Nanobody variants against a Pseudomonas KOW domain-containing protein

The surface this nanobody covers on its target, a KOW domain-containing protein from Pseudomonas, consists largely of beta strands, with adjoining loops and a few helical residues. It mixes hydrophobic side chains with polar and charged ones.

The target sequence, which may be one domain of the protein: MENSKFAGNNIQLPIPRRLESLNSNDRIDVTLGSGEVVQGLFGSYTDSKLELTLVGTDNKTTIKVDEIIKLDIPELVSKAR

The starting nanobody: QWQLVESGGGLVQAGGSLRLSCTASGFTVGDYLMGWYRQTAGNEREWVAFIDSDGQIKYADSVKGRFTISRDNAKNTVYLQMNSLKPEDTAVYYCAALVGGGFPYRARLEFYWGQGTPVTVSS

Structure prediction before any mutation:
Amino acid sequence: MENSKFAGNNIQLPIPRRLESLNSNDRIDVTLGSGEVVQGLFGSYTDSKLELTLVGTDNKTTIKVDEIIKLDIPELVSKAR
Amino acid sequence: QWQLVESGGGLVQAGGSLRLSCTASGFTVGDYLMGWYRQTAGNEREWVAFIDSDGQIKYADSVKGRFTISRDNAKNTVYLQMNSLKPEDTAVYYCAALVGGGFPYRARLEFYWGQGTPVTVSS
Repeated sequence: MENSKFAGNNIQLPIPRRLESLNSNDRIDVTLGSGEVVQGLFGSYTDSKLELTLVGTDNKTTIKVDEIIKLDIPELVSKAR
Repeated sequence: QWQLVESGGGLVQAGGSLRLSCTASGFTVGDYLMGWYRQTAGNEREWVAFIDSDGQIKYADSVKGRFTISRDNAKNTVYLQMNSLKPEDTAVYYCAALVGGGFPYRARLEFYWGQGTPVTVSS
């Protein structure tokens, strides 16, 4: 059983559950309720906050998970979950 | 060209229900991130619920369990079913389509808004 393997790309699960399944440096796209789209590498998910490293930079950003309206994992979209 | 038309707002007593509709023209709702926002006087628009092209759904914590977003692709319409309404839900409700992006690692989607439909929940 590989629940954690598929949980990140399972859009039926709440976003917090999907974030719990990610590995460091997994590529994710996050859309916020403000309309902002953040493309980054997964750092951590702790205390309702998501830390990302912005793609193409060493810059990190922290996002309140409650503000996330859409989570995409581009690498997994091209392959079976 | 692109148009969003909301309907279904009105005056309702606390505990009641309303169903908002948002019918699109010029594009197919199933291809985009569609959502509902609401706005009270003097405040920024607050997101309420979203549905994307893959069927990914998200609710604001303040409405979870009471509101349901859905989509009817044949009618090109997005709905917001609002149950157990509270006076705090009083607002102008806006349908939005969120489109596009700019920067490779940080972008801002373009909003296409409807005109809004007012909802008043009396105590």

Residues are numbered sequentially along each chain, not by an antibody scheme, and CDR1 to CDR3 are the binder's variable loops. All structures and binding effects here are predicted by computation rather than measured in a laboratory. Each candidate is made from, and compared with, the best design so far, called the current lead.

1. Q: The starting design has no reliably modelled position on the target, so Ala107 in its CDR3 has no assignable contacts. What does A107G do? A: It is predicted to boost binding, and this candidate becomes the current lead. The binder now takes a defined position, with Gly107 forming a backbone-to-backbone hydrogen bond to target Val37. Losing the methyl group may let the loop adopt the shape this pairing needs.

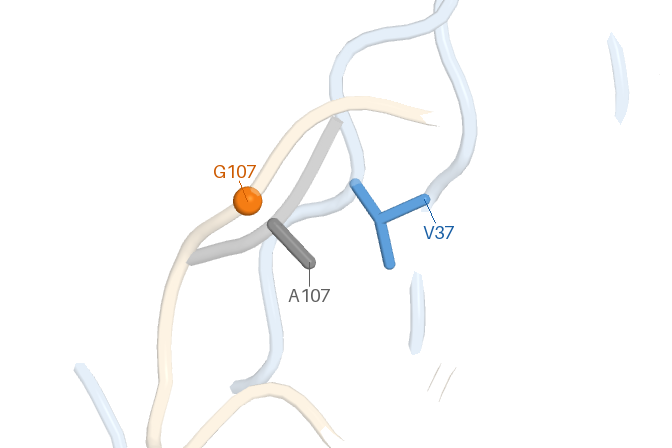
A107G beside target Val37, with the old side chain in gray, the new residue in orange and the target's residues in blue. The close-ups each come from a single predicted structure, whose polar contacts are dashed; the text goes by what most predictions agree on, which may be fewer bonds.

2. Q: Binder Arg106 in CDR3 lies against target Glu36, forms a salt bridge with it and hydrogen-bonds to target Thr61. How does R106L fare? A: The predicted effect is strongly negative, so the lead stands. The binder can no longer be placed with confidence, probably because leucine supplies neither the positive charge nor the hydrogen-bonding groups that suit this polar patch.

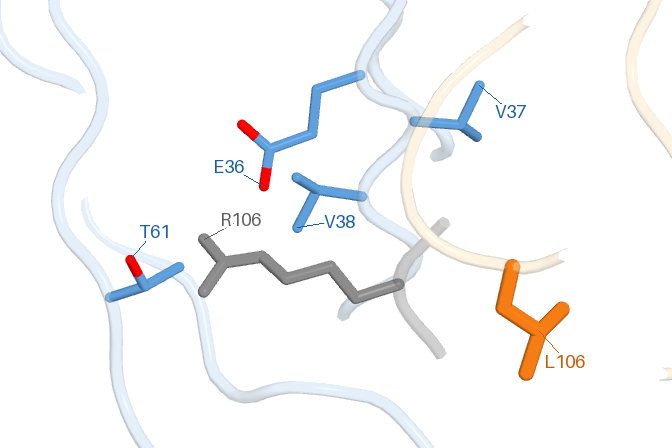
R106L, overlaid on the lead's pose, with target Glu36, Val37, Val38 and Thr61.

3. Q: Binder Asp52 in CDR2 touches and salt-bridges target Lys70, near the like-charged target Asp72. Binder Tyr105 in CDR3 pairs its backbone with target Gln39 and rests on target Leu54, Val55 and Thr57. What follows from D52K+Y105H? A: The pair is predicted to diminish binding greatly and is dropped. No dependable pose remains. Lysine at 52 could repel target Lys70, but its effect cannot be separated from the histidine's.

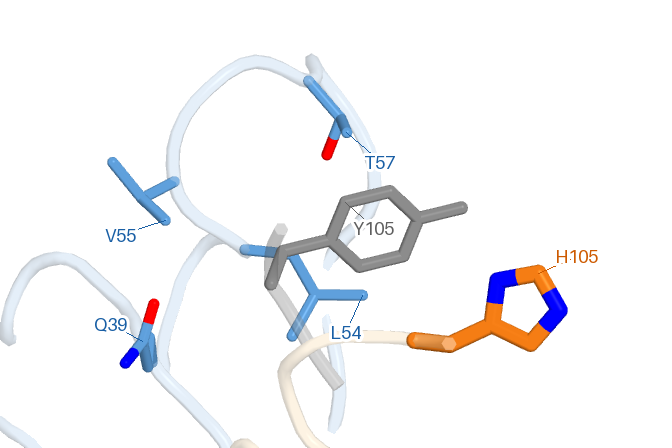
Y105H, overlaid on the lead's pose, with target Gln39, Leu54, Val55 and Thr57.

4. Q: Binder Phe111 in CDR3 sits against target Ser34 and Gly35. What happens with F111I? A: The modelled interface improves, and the change is carried forward. Ile111 only grazes target Ser34, while binder Arg106 loses its close packing with target Glu36 but keeps the salt bridge. These contacts do not explain the gain.

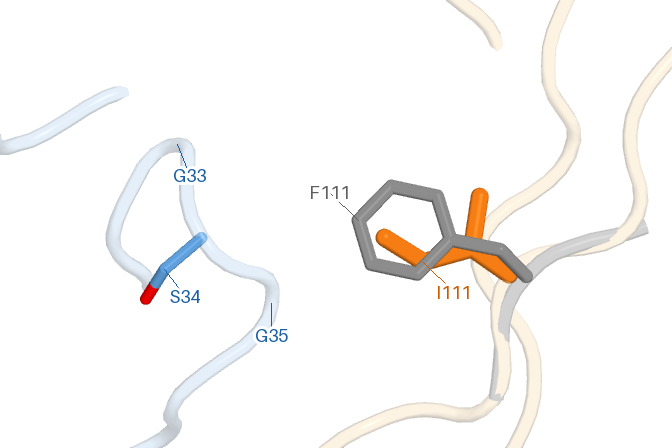
F111I with target Gly33, Ser34 and Gly35.

5. Q: Binder Asp52 still salt-bridges target Lys70, and binder Tyr105 still meets target Gln39, Leu54, Val55 and Thr57. What about D52I+Y105K? A: The predicted effect is large and negative, leaving the lead unchanged. The binder's placement becomes uncertain. Isoleucine cannot form the salt bridge and lysine lacks tyrosine's flat ring, so either change or both may be responsible.

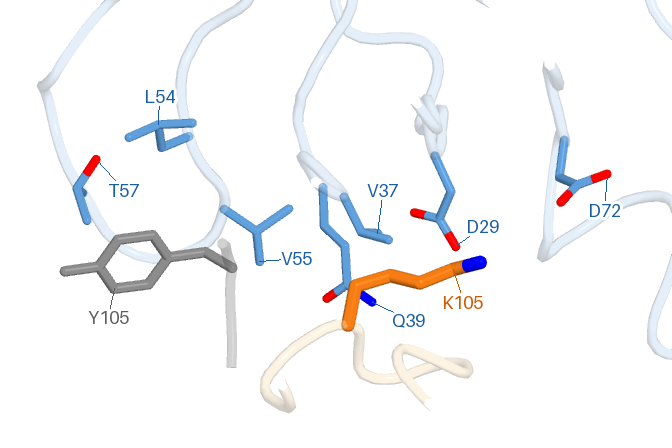
Y105K, overlaid on the lead's pose, with target residues including Gln39, Leu54, Val55 and Thr57.

6. Q: Binder Gln56 in CDR2 touches target Ile11 and Lys70, and hydrogen-bonds to target Arg18 and the backbone of target Leu71. What does Q56E do? A: The modelled interface deteriorates sharply, and glutamine stays. Glu56 keeps the Ile11 contact and forms a salt bridge with Arg18, but loses Lys70 and Leu71. Binder Asp52 is also no longer close to target Asp72. Glutamate's side chain cannot donate a hydrogen bond, and the new charge pair apparently does not make up for the lost backbone link.

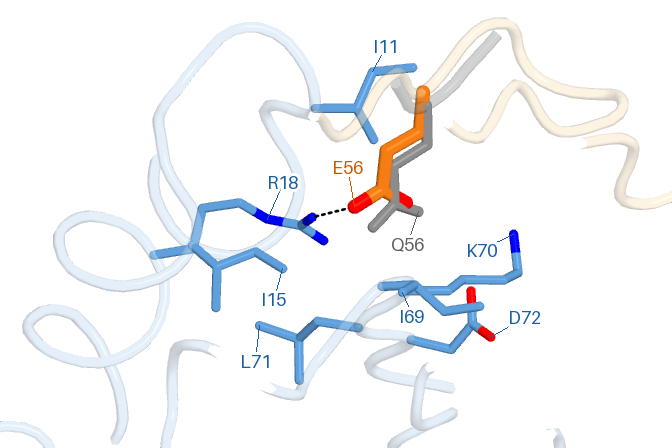
Q56E with target residues including Ile11, Arg18, Lys70 and Leu71.

7. Q: Binder Tyr105 covers target Leu54, Val55 and Thr57 while its backbone bonds to target Gln39. How does Y105I compare? A: It is predicted to diminish binding and is not kept. The backbone bond survives, and binder Arg106 gains contact with target Val38, but Ile105 makes none of the ring's contacts. The shorter, branched side chain seems poorly shaped to meet that patch.

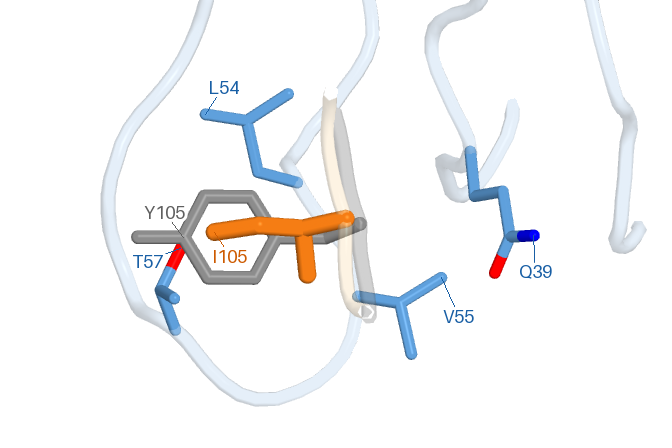
Y105I with target Gln39, Leu54, Val55 and Thr57.

8. Q: In the binder's CDR2, Phe50 rests on target Ile69 and Gly55 just brushes target Ile11. What comes of F50M+G55S? A: The predicted effect is strongly negative, so neither change is retained. Met50 still meets Ile69, Ser55 has no consistent target contact, and binder Asp52 is no longer near target Asp72. The contacts give no clear cause, though losing the ring's shape or glycine's flexibility could matter.

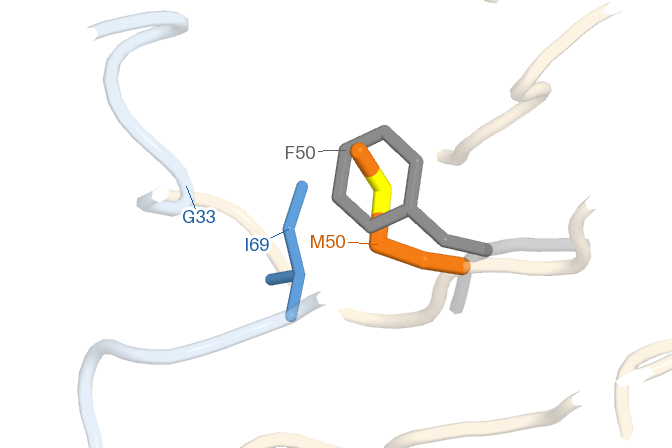
F50M with target Gly33 and Ile69.

9. Q: Binder Arg106 bonds to target Glu36 and Thr61. Binder Leu109, also in CDR3, pairs its backbone with target Gly35 and lies against that residue and target Val37. What does R106I+L109I do? A: It is predicted to diminish binding greatly, and the lead holds. No trustworthy pose emerges. Losing the arginine is a plausible cause, as with R106L, although Ile109 may contribute.

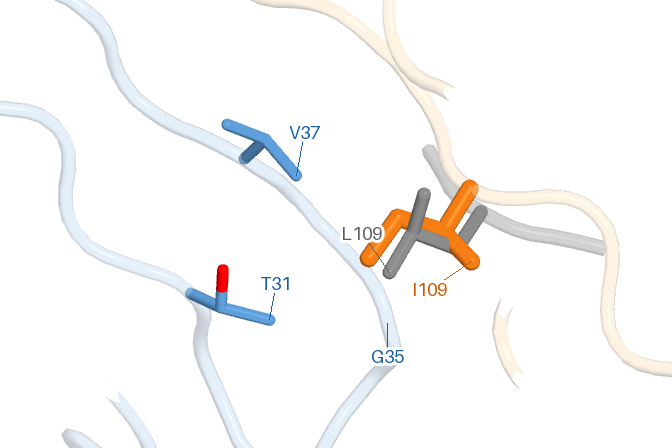
L109I with target Thr31, Gly35 and Val37.

10. Q: Binder Gly107 shares a backbone hydrogen bond with target Val37. What is the effect of G107N? A: A large negative effect is predicted, and glycine remains. As with alanine in the starting design, the binder has no clear position, which suggests that a side chain here disturbs the loop's fit.

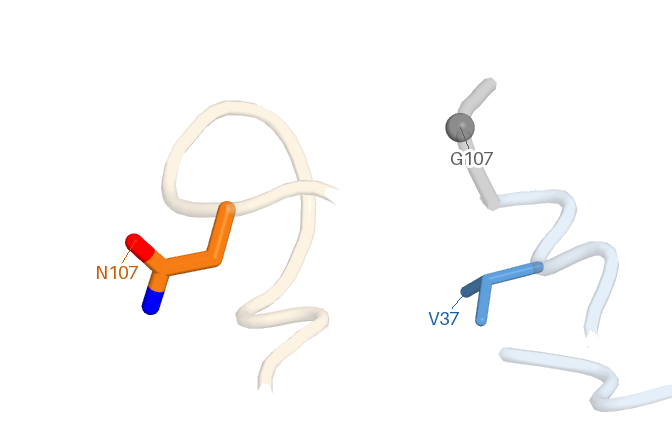
G107N, overlaid on the lead's pose, with target Val37.

11. Q: Binder Leu109 touches target Gly35 and Val37, with a backbone bond to the former. How does L109F fare? A: The modelled interface deteriorates markedly, so the candidate is set aside. Phe109 keeps those contacts and also reaches target Thr31, so lost contacts are not the explanation. The rigid ring may simply fit this surface awkwardly.

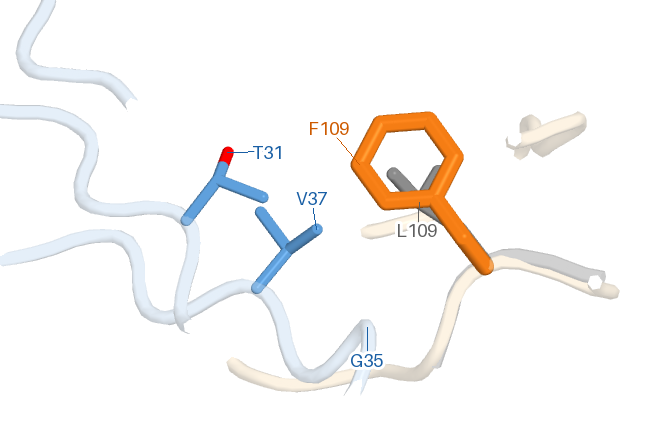
L109F with target Thr31, Gly35 and Val37.

12. Q: Binder Tyr105 has its backbone on target Gln39 and its side chain by target Leu54, Val55 and Thr57. What happens with Y105N? A: The predicted effect is positive, making this the current lead. Asn105 keeps all of those partners except Thr57 and adds a hydrogen bond to the backbone of Val55. Binder Arg106 also gains contact with target Val38. Since Y105I produces that contact too, the likelier advantage is an amide that can both touch the patch and bond to it.

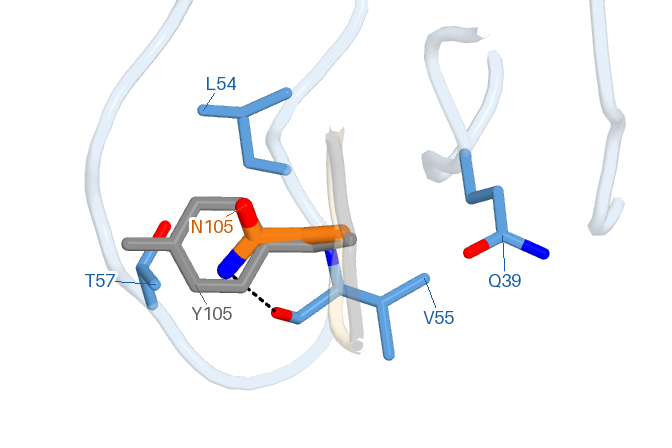
Y105N with target Gln39, Leu54, Val55 and Thr57.

13. Q: Binder Asp52 salt-bridges target Lys70 near target Asp72, and binder Asn105 engages target Gln39, Leu54 and Val55. What follows from D52E+N105Y? A: The pair is predicted to diminish binding severely and is not carried forward. The pose becomes unreliable. This candidate differs from the previous lead, which has a defined pose, only by Glu52. That points to the longer acid, which may misplace its charge between Lys70 and Asp72.

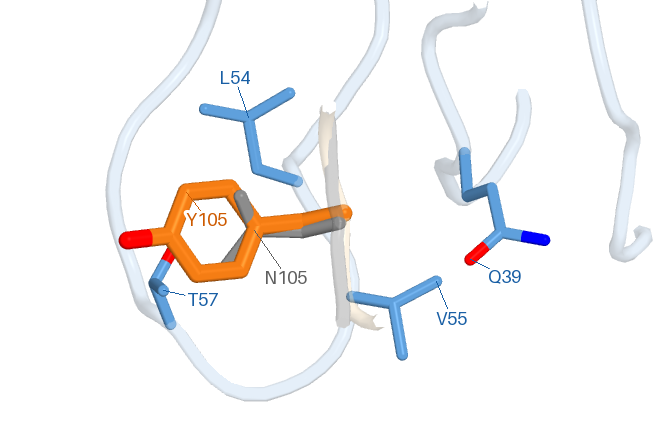
N105Y with target Gln39, Leu54, Val55 and Thr57.

14. Q: Binder Gly107 meets target Val37 through its backbone alone. What does G107M do? A: The modelled interface deteriorates greatly, and the lead is unchanged. Met107 keeps the backbone bond and adds packing against Val37. However, binder Phe103 loses target Val37, binder Asn105 loses target Leu54, and binder Arg106 loses its salt bridge to target Glu36. Making room for methionine appears to displace the surrounding loop.

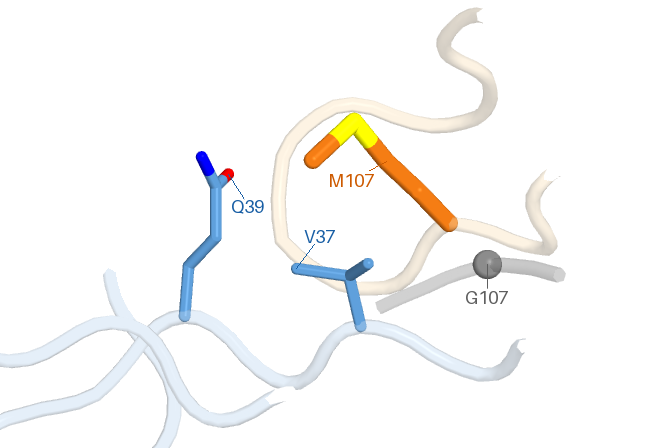
G107M with target Val37 and Gln39.

15. Q: Binder Phe103 in CDR3 leans on target Val37. How does F103S compare? A: The predicted effect is negative, so phenylalanine stays. Ser103 makes only glancing contact with target Gln39, and is probably too small and polar to cover the hydrophobic valine.

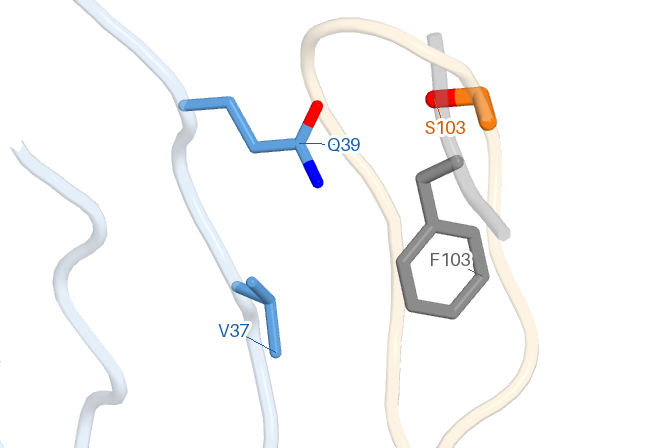
F103S with target Val37 and Gln39.

16. Q: Binder Lys58 in CDR2 hydrogen-bonds to the backbone of target Ile68 and touches target Ile69, while binder Leu109 meets target Gly35 and Val37. What comes of K58N+L109R? A: Together they are predicted to boost binding, and both enter the current lead. Asn58 touches target Ile15 and Ile69 and bonds to the latter's backbone. Arg109 keeps the Gly35 backbone bond and the Val37 contact, and adds packing and a hydrogen bond with target Thr31. Elsewhere, binder Trp47 gains a bond to the backbone of target Asp66, and binder Arg106 regains packing with target Glu36 and its bond to target Thr61. Better-placed polar groups may explain the gain, but neither change can be credited alone.

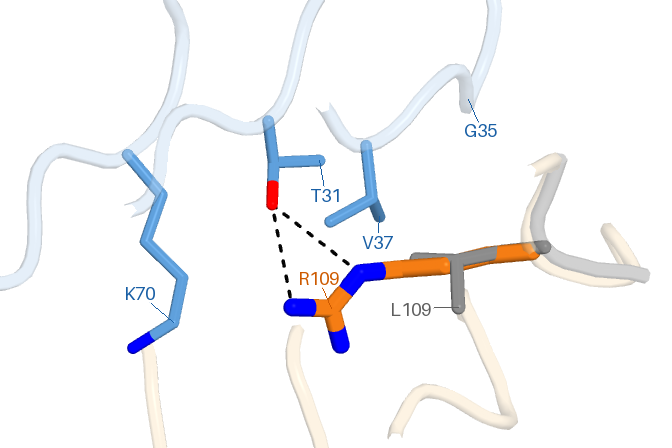
L109R with target Thr31, Gly35, Val37 and Lys70.

17. Q: Binder Asn58 sits against target Ile15 and Ile69, bonded to the Ile69 backbone. What about N58W? A: The predicted effect is strongly negative, and asparagine is retained. No convincing pose is found. Tryptophan is probably too bulky for this site and unable to reproduce the amide's bond.

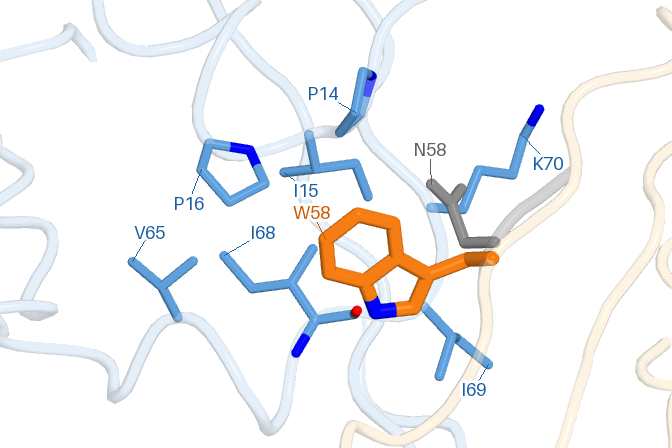
N58W with target residues including Ile15, Ile68 and Ile69.

18. Q: Binder Gln56 touches target Ile11 and Lys70, and now hydrogen-bonds to target Arg18, Asp72 and the Leu71 backbone. What does Q56Y do? A: The modelled interface deteriorates sharply, so the lead stands. Tyr56 lies against target Ile11, Ile15 and Lys70 but makes none of those bonds. Binder Asn58 trades its contacts with target Ile69 for a bond to the backbone of target Ile68, and binder Arg106 loses target Thr61. Extra packing seems a poor substitute for glutamine's polar network.

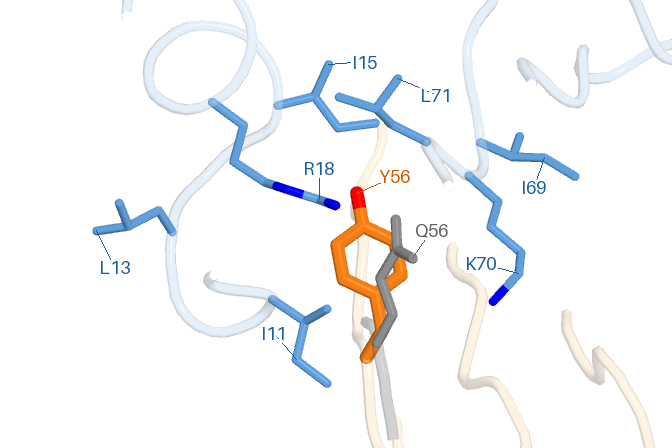
Q56Y with target residues including Ile11, Ile15, Arg18, Lys70 and Leu71.

The best design overall is candidate 16, which carries K58N+Y105N+A107G+L109R+F111I. It has a confidently modelled interface and is predicted to bind far better than the start.

Its sequence: QWQLVESGGGLVQAGGSLRLSCTASGFTVGDYLMGWYRQTAGNEREWVAFIDSDGQINYADSVKGRFTISRDNAKNTVYLQMNSLKPEDTAVYYCAALVGGGFPNRGRREIYWGQGTPVTVSS

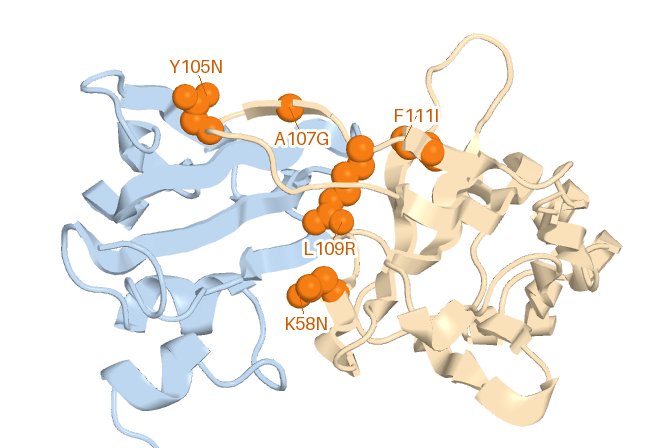
The whole final complex, with the target pale blue, the binder pale orange and the side chains that differ from the start as orange spheres.

The predictions favor a CDR3 that pairs its backbone with target Gly35, Val37 and Gln39, through binder positions 109, 107 and 105. Within that loop they favor glycine at 107, asparagine at 105 beside target Leu54 and Val55, arginine at 106 for target Glu36 and Thr61, and phenylalanine at 103 over target Val37. Isoleucine is preferred to phenylalanine at 111, for unclear reasons.

In CDR2, they favor the short acid Asp52 opposite target Lys70, and the neutral amide Gln56 bonding to target Arg18, Leu71 and Asp72. Binder Asn58 and Arg109 are favored as a pair. Binder Trp47 and Phe50 cover target Ile69, and binder Leu33, Tyr37 and Arg108 also make contact, though none of these is tested by a single change.

The changes to avoid, by these predictions, are adding a side chain at 107, removing the charge at 106, lengthening the acid at 52, placing an acid at 56, and introducing aromatic rings at 56, 58 or 109. Preserving loop shape and well-placed hydrogen bonds appears to matter more on this surface than adding contacts through bulk.